Interviewer: The target is a DUF3253 domain-containing protein from Alphaproteobacteria: MTDIDEDAVARTILSLATARAGGTICPTDAARAASGTPDWHPLLPVVRRVAVRLALEGRLVITRKGKPVDPTDFKGVYRLGLPRND

The starting nanobody, numbered sequentially like the target, is: QLQLVESGGGLVQAGGSLRLSCTASGSAFLMGWFRQGPGKEREFVASITISSGSTYYVDSVKGRFTISRDNAKNTLYLQMNSLKSEDTAVYYCAAFEGAGSYLLVHWGKGTRVTVSS

Modelled complex:
Amino acid sequence: MTDIDEDAVARTILSLATARAGGTICPTDAARAASGTPDWHPLLPVVRRVAVRLALEGRLVITRKGKPVDPTDFKGVYRLGLPRND
Amino acid sequence: QLQLVESGGGLVQAGGSLRLSCTASGSAFLMGWFRQGPGKEREFVASITISSGSTYYVDSVKGRFTISRDNAKNTLYLQMNSLKSEDTAVYYCAAFEGAGSYLLVHWGKGTRVTVSS
Repeated sequence: MTDIDEDAVARTILSLATARAGGTICPTDAARAASGTPDWHPLLPVVRRVAVRLALEGRLVITRKGKPVDPTDFKGVYRLGLPRND
Repeated sequence: QLQLVESGGGLVQAGGSLRLSCTASGSAFLMGWFRQGPGKEREFVASITISSGSTYYVDSVKGRFTISRDNAKNTLYLQMNSLKSEDTAVYYCAAFEGAGSYLLVHWGKGTRVTVSS
């Protein structure tokens, strides 16, 4: 079993979110990209943990139903995007 | 428009302490401190969520820096203890304002911290 590199997962999430600037990605897309194999489901908890870290670092926005949520207190279906400079 | 004003930077010897302040003119979803050292990109230091008060730190400052907020004064603080030369940087206050489906990031002008050996 190969150890999961959370920094590599973070780079994958940020790369995908950057490619979708102005939009959002789903955690499944991030897990598939980070896995590189058909067995991506085990990465979903890792994607969530890394997304929370990135959001607390101000590098990512976790949204539900199109609205930002507190990264430390949310449940259910979510999407990921970038904060915007104004 | 949300405006941020930092203060508290200066010259201090290694091992010393400084307290940075950031006064905001509005409200935010998340606030934090970032820093940019000589020849480096701006990097995350610490953050605090406004609704839950949860704090988060980059590993290199854990146990030495404390982020806090005075809600009555709308002021964000960064207490920096046991300073090291690698902490030398311009420190920026940031606020992440909820705007519909987005977070809009606002930056202060920065306050310089120099840690001498």

Designer: Every structure and outcome here comes from computational prediction, with nothing measured in an assay.

Interviewer: The first trial makes Ser47→Phe and Phe96→Leu in the binder. What happens?

Designer: Ser47 hydrogen-bonds to the backbone of target Leu56, and Phe96 rests against target Gly58 and Pro83. The pair is predicted to be severely damaging, leaving no reliable binding arrangement. Losing the hydroxyl or the flat ring could be responsible. The starting design remains the parent, the best so far, on which each trial builds.

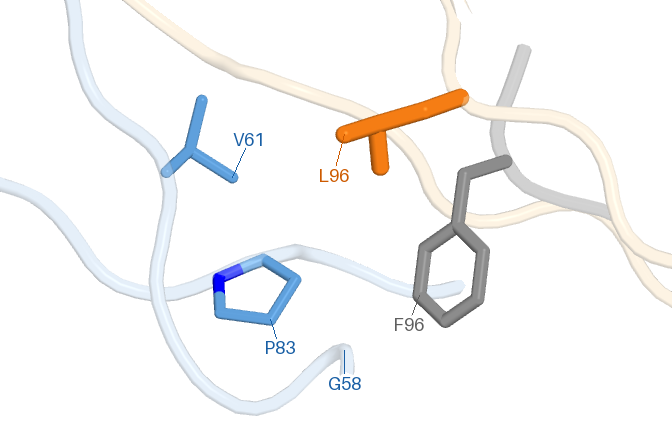
Binder Phe96→Leu near target Gly58, Val61 and Pro83, with the old side chain gray, the new one orange and target residues blue. These views use one predicted model apiece and draw its polar contacts as dashes; the text goes by what most predictions agree on, which may be fewer bonds.

Interviewer: What about Phe96→Ile with Tyr102→Phe?

Designer: Phe96 covers target Gly58 and Pro83, while Tyr102 lies against target Arg84. This is predicted to be strongly damaging, and no dependable complex emerges. Branched isoleucine may substitute poorly for a ring, though the lost tyrosine hydroxyl could also matter.

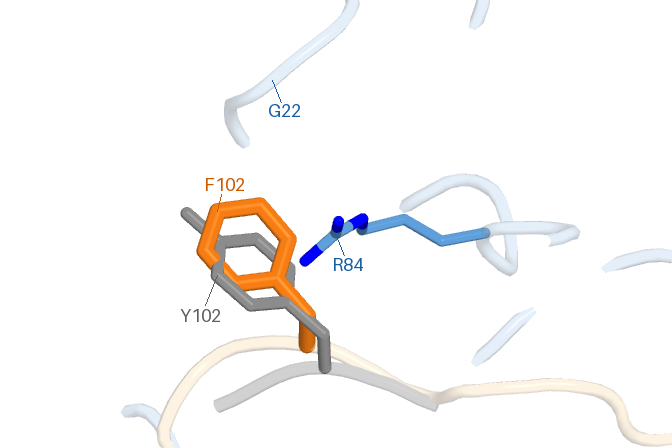
Binder Tyr102→Phe beside target Gly22 and Arg84.

Interviewer: And Phe96→Tyr alone?

Designer: That adds a hydroxyl to the ring over target Gly58 and Pro83, and is predicted to be damaging. Tyrosine keeps the Gly58 contact but loses Pro83, suggesting that the ring sits differently in this parent.

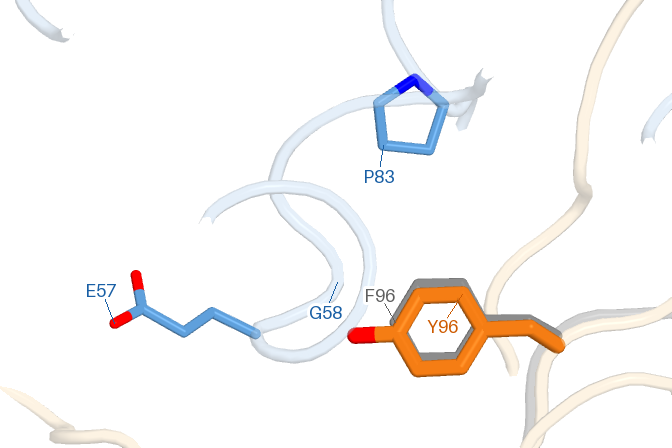
Binder Phe96→Tyr with target Glu57, Gly58 and Pro83.

Interviewer: How do Ser51→Asn, Ser54→Tyr and Leu103→Met fare?

Designer: Ser51 hydrogen-bonds to target Asp70, and Ser54 to target Thr72. Leu103 touches target Val61 and Pro68 and shares a backbone hydrogen bond with target Arg84. The combination is predicted to be advantageous and becomes the parent.

Asn51 only grazes Asp70, while Tyr54 spans target Leu56 and Thr72. Met103 trades Pro68 for target Pro83. Binder Leu30 gains target Leu56, binder Phe29 loses target Val69 and Asp70, and binder Phe96 loses Pro83. Covering hydrophobic Leu56 may outweigh the lost hydrogen bonds, but no mutation is isolated here.

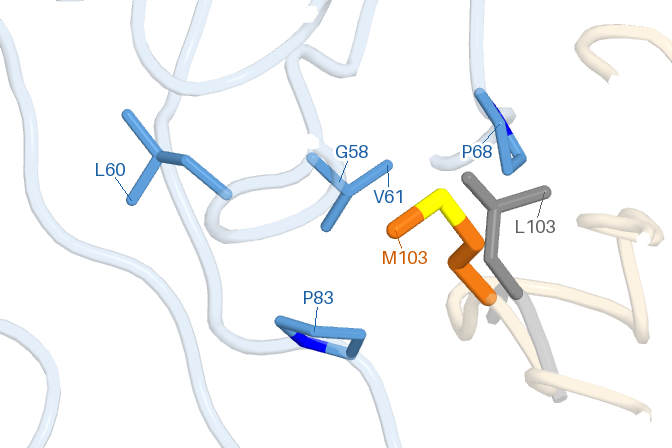
Binder Leu103→Met among target Val61, Pro68 and Pro83.

Interviewer: Next come Phe29→Ser, Ser47→Gly and Val105→Ile.

Designer: Phe29 touches target Pro68, Ser47 bonds to target Leu56, and Val105 meets target Pro83 and the Arg84 backbone. The set is predicted to be severely damaging. Ile105 preserves valine's contacts, but Ser29 and Gly47 make no lasting ones, and binder Tyr56 loses target Glu57. Trimming those two side chains is the likelier cause.

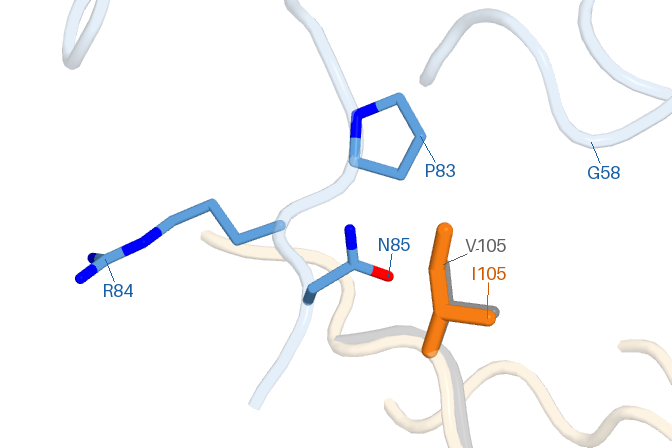
Binder Val105→Ile beside target Pro83, Arg84 and Asn85.

Interviewer: What of Ser47→Asn, Ser52→Arg and Ser101→Asn?

Designer: Ser47 bonds to target Leu56, Ser52 bonds to target Asp70 and Thr72, and Ser101 brushes target Thr63 and Gly66. Replacing them is predicted to be highly damaging, with the binder's placement left uncertain. Longer polar side chains probably cannot reproduce serine's short-reach hydrogen bonds.

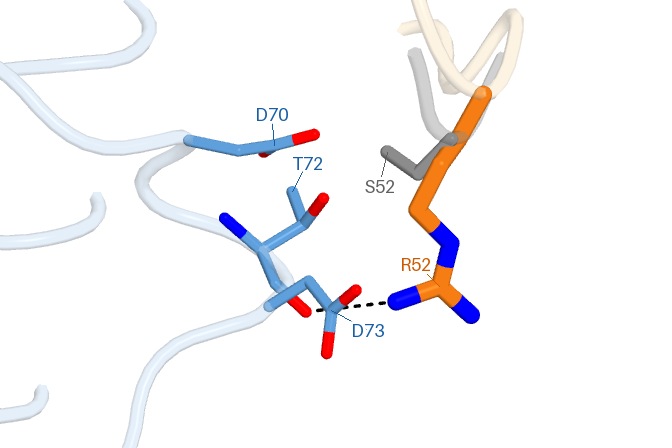
Binder Ser52→Arg near target Asp70, Thr72 and Asp73.

Interviewer: And Phe96→His, Ser101→Gln and His106→Ile?

Designer: Phe96 contacts target Gly58, Ser101 skims target Thr63 and Gly66, and His106 has no consistent partner. This is predicted to be damaging. His96 retains Gly58, Gln101 grazes Gly66, and Ile106 stays unengaged. Binder Leu30 and Met103 lose target Leu56 and Pro83 respectively, so the cost may be indirect.

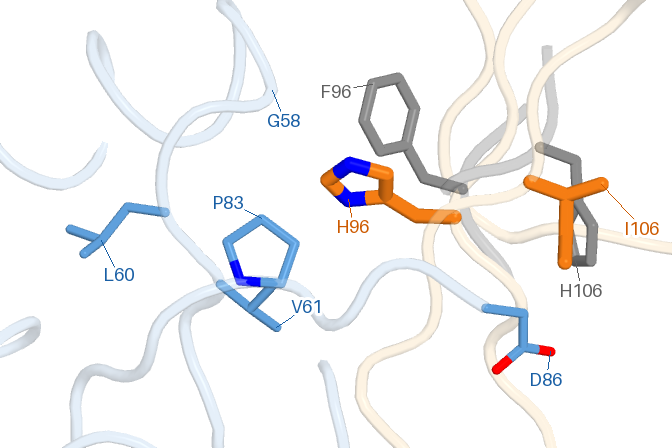
Binder Phe96→His and His106→Ile with target Gly58, Pro83 and Asp86.

Interviewer: What happens with Asn51→Phe and Tyr54→Phe?

Designer: Asn51 hardly reaches target Asp70, and Tyr54 covers target Leu56 and Thr72. The pair is predicted to be tolerated, with essentially no change, so the parent stays. Both phenylalanines keep those contacts, suggesting that position 54 works through its ring and position 51 contributes little here.

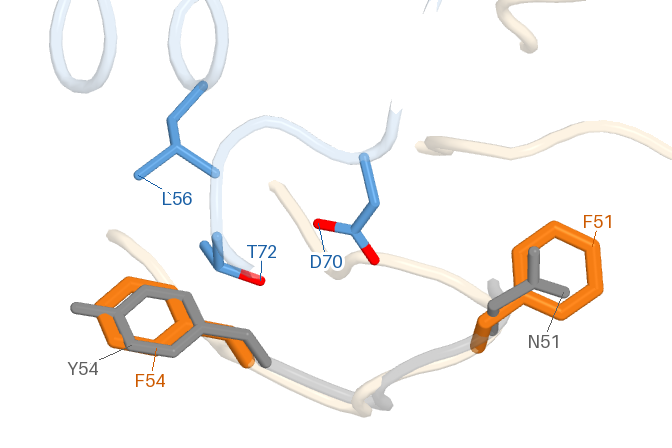
Binder Asn51→Phe and Tyr54→Phe near target Leu56, Asp70 and Thr72.

Interviewer: How about Ser47→Ala, Tyr102→Ser and Leu104→Ile?

Designer: Ser47 bonds to target Leu56, and Tyr102 leans on target Arg84, which Leu104 just brushes. The trial is predicted to be damaging. Ala47 scarcely meets Leu56, Ser102 bonds to the backbone of target Leu82, and Ile104 touches target Asp86. These contacts apparently cannot repay the lost serine bond and aromatic packing.

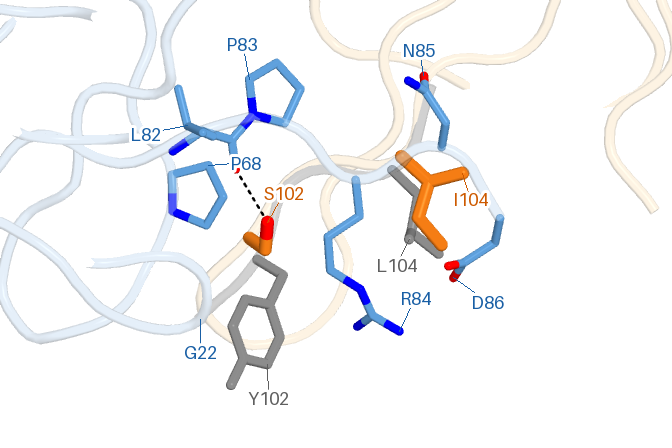
Binder Tyr102→Ser and Leu104→Ile with target Leu82, Arg84 and Asp86.

Interviewer: Then Thr49→Lys, Tyr54→Ser and Val105→Leu?

Designer: Thr49 sits against target Asp70 and Pro71, Tyr54 against target Leu56 and Thr72, and Val105 against target Pro83 and Arg84. This is predicted to be severely damaging and yields no trustworthy complex. Lysine may be too long despite the nearby negative charge, and serine would uncover Leu56, but the causes cannot be separated.

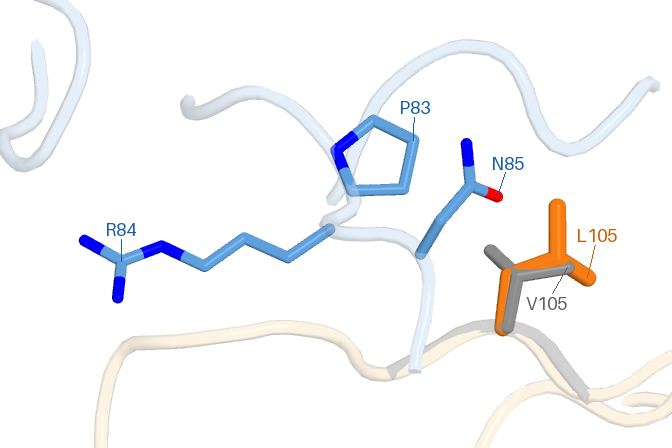
Binder Val105→Leu, laid onto the parent's pose, beside target Pro83, Arg84 and Asn85.

Interviewer: What do Phe96→Pro, Gly98→Ser and Tyr102→Arg do?

Designer: Phe96 meets target Gly58, Gly98 grazes target Pro68, and Tyr102 lies on target Arg84. The set is predicted to be strongly damaging, with no clear docking position. Proline may distort the backbone, and arginine could repel Arg84.

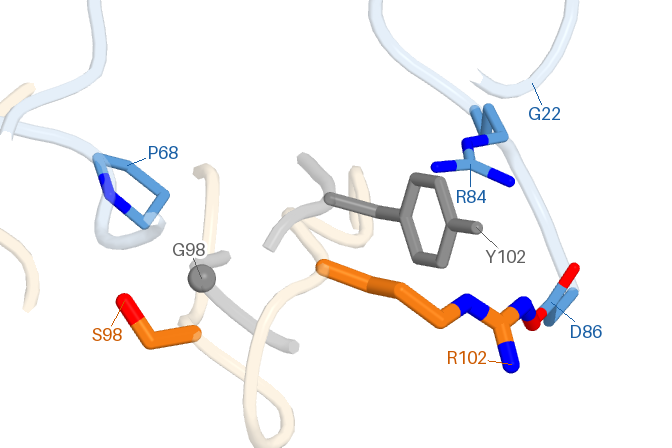
Binder Tyr102→Arg and Gly98→Ser near target Pro68, Arg84 and Asp86.

Interviewer: And Ser47→Tyr by itself?

Designer: Serine supplies the hydrogen bond to target Leu56's backbone. Its replacement is predicted to be severely damaging, and the binder cannot be reliably placed. Tyrosine also carries a hydroxyl, but its ring probably overfills the space and holds that group too far out.

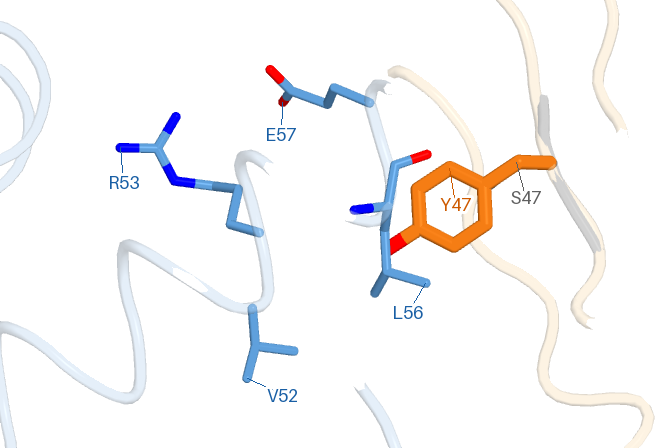
Binder Ser47→Tyr, overlaid on the parent's pose, with target Arg53, Leu56 and Glu57.

Interviewer: What about Met103→Leu?

Designer: Methionine touches target Val61 and Pro83, and its backbone bonds to target Arg84. Returning to leucine is predicted to be advantageous, giving a new parent. Leu103 keeps Val61 and the bond while exchanging Pro83 for target Pro68. Binder Phe29 regains target Val69 and Asp70, and binder Phe96 regains Pro83, although binder Leu30 leaves target Leu56.

Branched leucine seems to fit its neighbours better. The earlier gain therefore probably came from binder position 51, 54 or both.

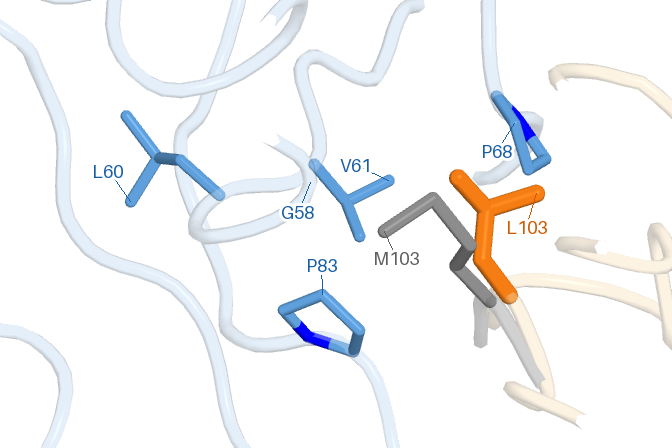
Binder Met103→Leu among target Val61, Pro68 and Pro83.

Interviewer: How do Leu104→Tyr and Val105→Ser fare?

Designer: Leu104 rests on target Arg84. Val105 touches target Asn85 and forms backbone hydrogen bonds with target Arg84 and Asp86. The pair is predicted to be highly damaging, leaving the complex unresolved. Valine favors an extended backbone, so serine may loosen that pairing, while tyrosine may crowd it.

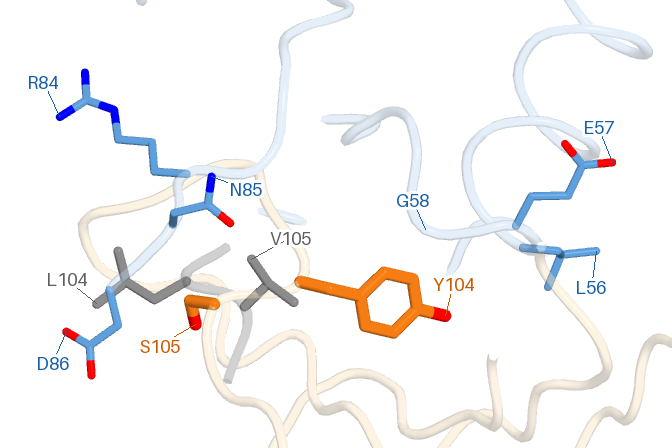
Binder Leu104→Tyr and Val105→Ser, laid onto the parent's pose, near target Arg84, Asn85 and Asp86.

Interviewer: And Phe96→Tyr with Gly98→Ala?

Designer: Phe96 covers target Gly58 and Pro83, while Gly98 now has no stable contact. This is predicted to be advantageous and becomes the parent. Tyr96 keeps both contacts and adds a hydrogen bond to Gly58's backbone. Ala98 remains unengaged, and binder Thr49 gains target Pro71.

Tyrosine alone was damaging in the starting design, so its value appears to depend on context. Alanine may stiffen the loop, or the changes at binder positions 51 and 54 may help. The contacts do not settle which.

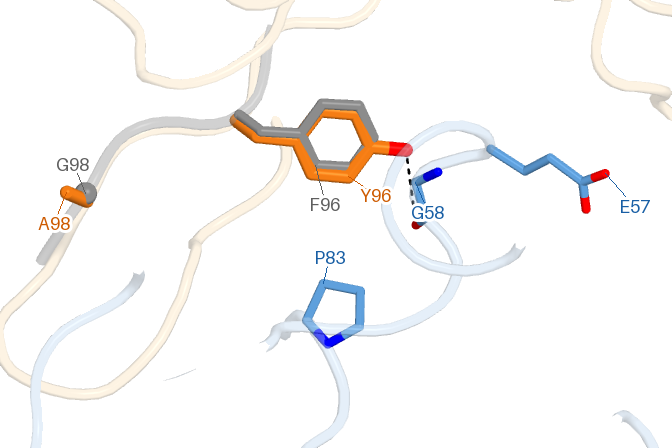
Binder Phe96→Tyr and Gly98→Ala with target Glu57, Gly58 and Pro83.

Interviewer: What does Ser47→Trp do?

Designer: Ser47 still bonds to the backbone of target Leu56. The mutation is predicted to be severely damaging, with no convincing bound arrangement. The bulky indole probably cannot fit where serine does.

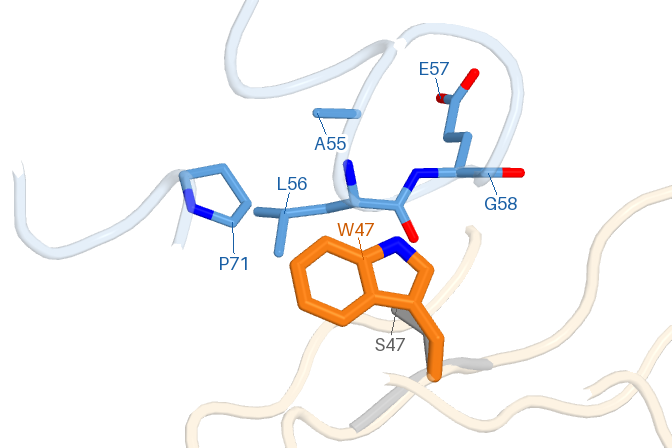
Binder Ser47→Trp, overlaid on the parent's pose, near target Ala55, Leu56 and Glu57.

Interviewer: Which design comes out best overall?

Designer: The one carrying Ser51→Asn, Ser54→Tyr, Phe96→Tyr and Gly98→Ala is predicted to be far better than the start, with a confidently modelled interface: QLQLVESGGGLVQAGGSLRLSCTASGSAFLMGWFRQGPGKEREFVASITINSGYTYYVDSVKGRFTISRDNAKNTLYLQMNSLKSEDTAVYYCAAYEAAGSYLLVHWGKGTRVTVSS

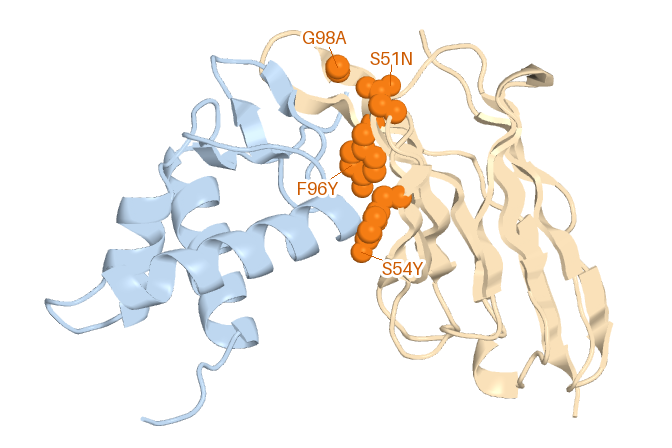
The whole final complex, with the target pale blue, the binder pale orange and side chains that differ from the start as orange spheres.

Interviewer: So what does this target want from a binder?

Designer: The predictions favor small hydrogen-bonding side chains at binder positions 47 and 52, facing target Leu56's backbone and target Asp70 and Thr72 respectively. They favor an aromatic ring at 54 over target Leu56, and phenylalanine or, in the right surroundings, tyrosine at 96 over target Gly58 and Pro83.

Leucine is preferred to methionine at 103, against target Val61 and Pro68, and the backbones of binder Leu103 and Val105 pair with target Arg84. Binder Phe29, Thr49 and Tyr102 add packing that seems worth keeping, though they change only alongside other mutations.

The clearest thing to avoid is bulk at binder position 47. Less certainly, the predictions also disfavor removing its hydroxyl, putting a nonaromatic residue at 96, or placing long, positively charged side chains at 49, 52 or 102.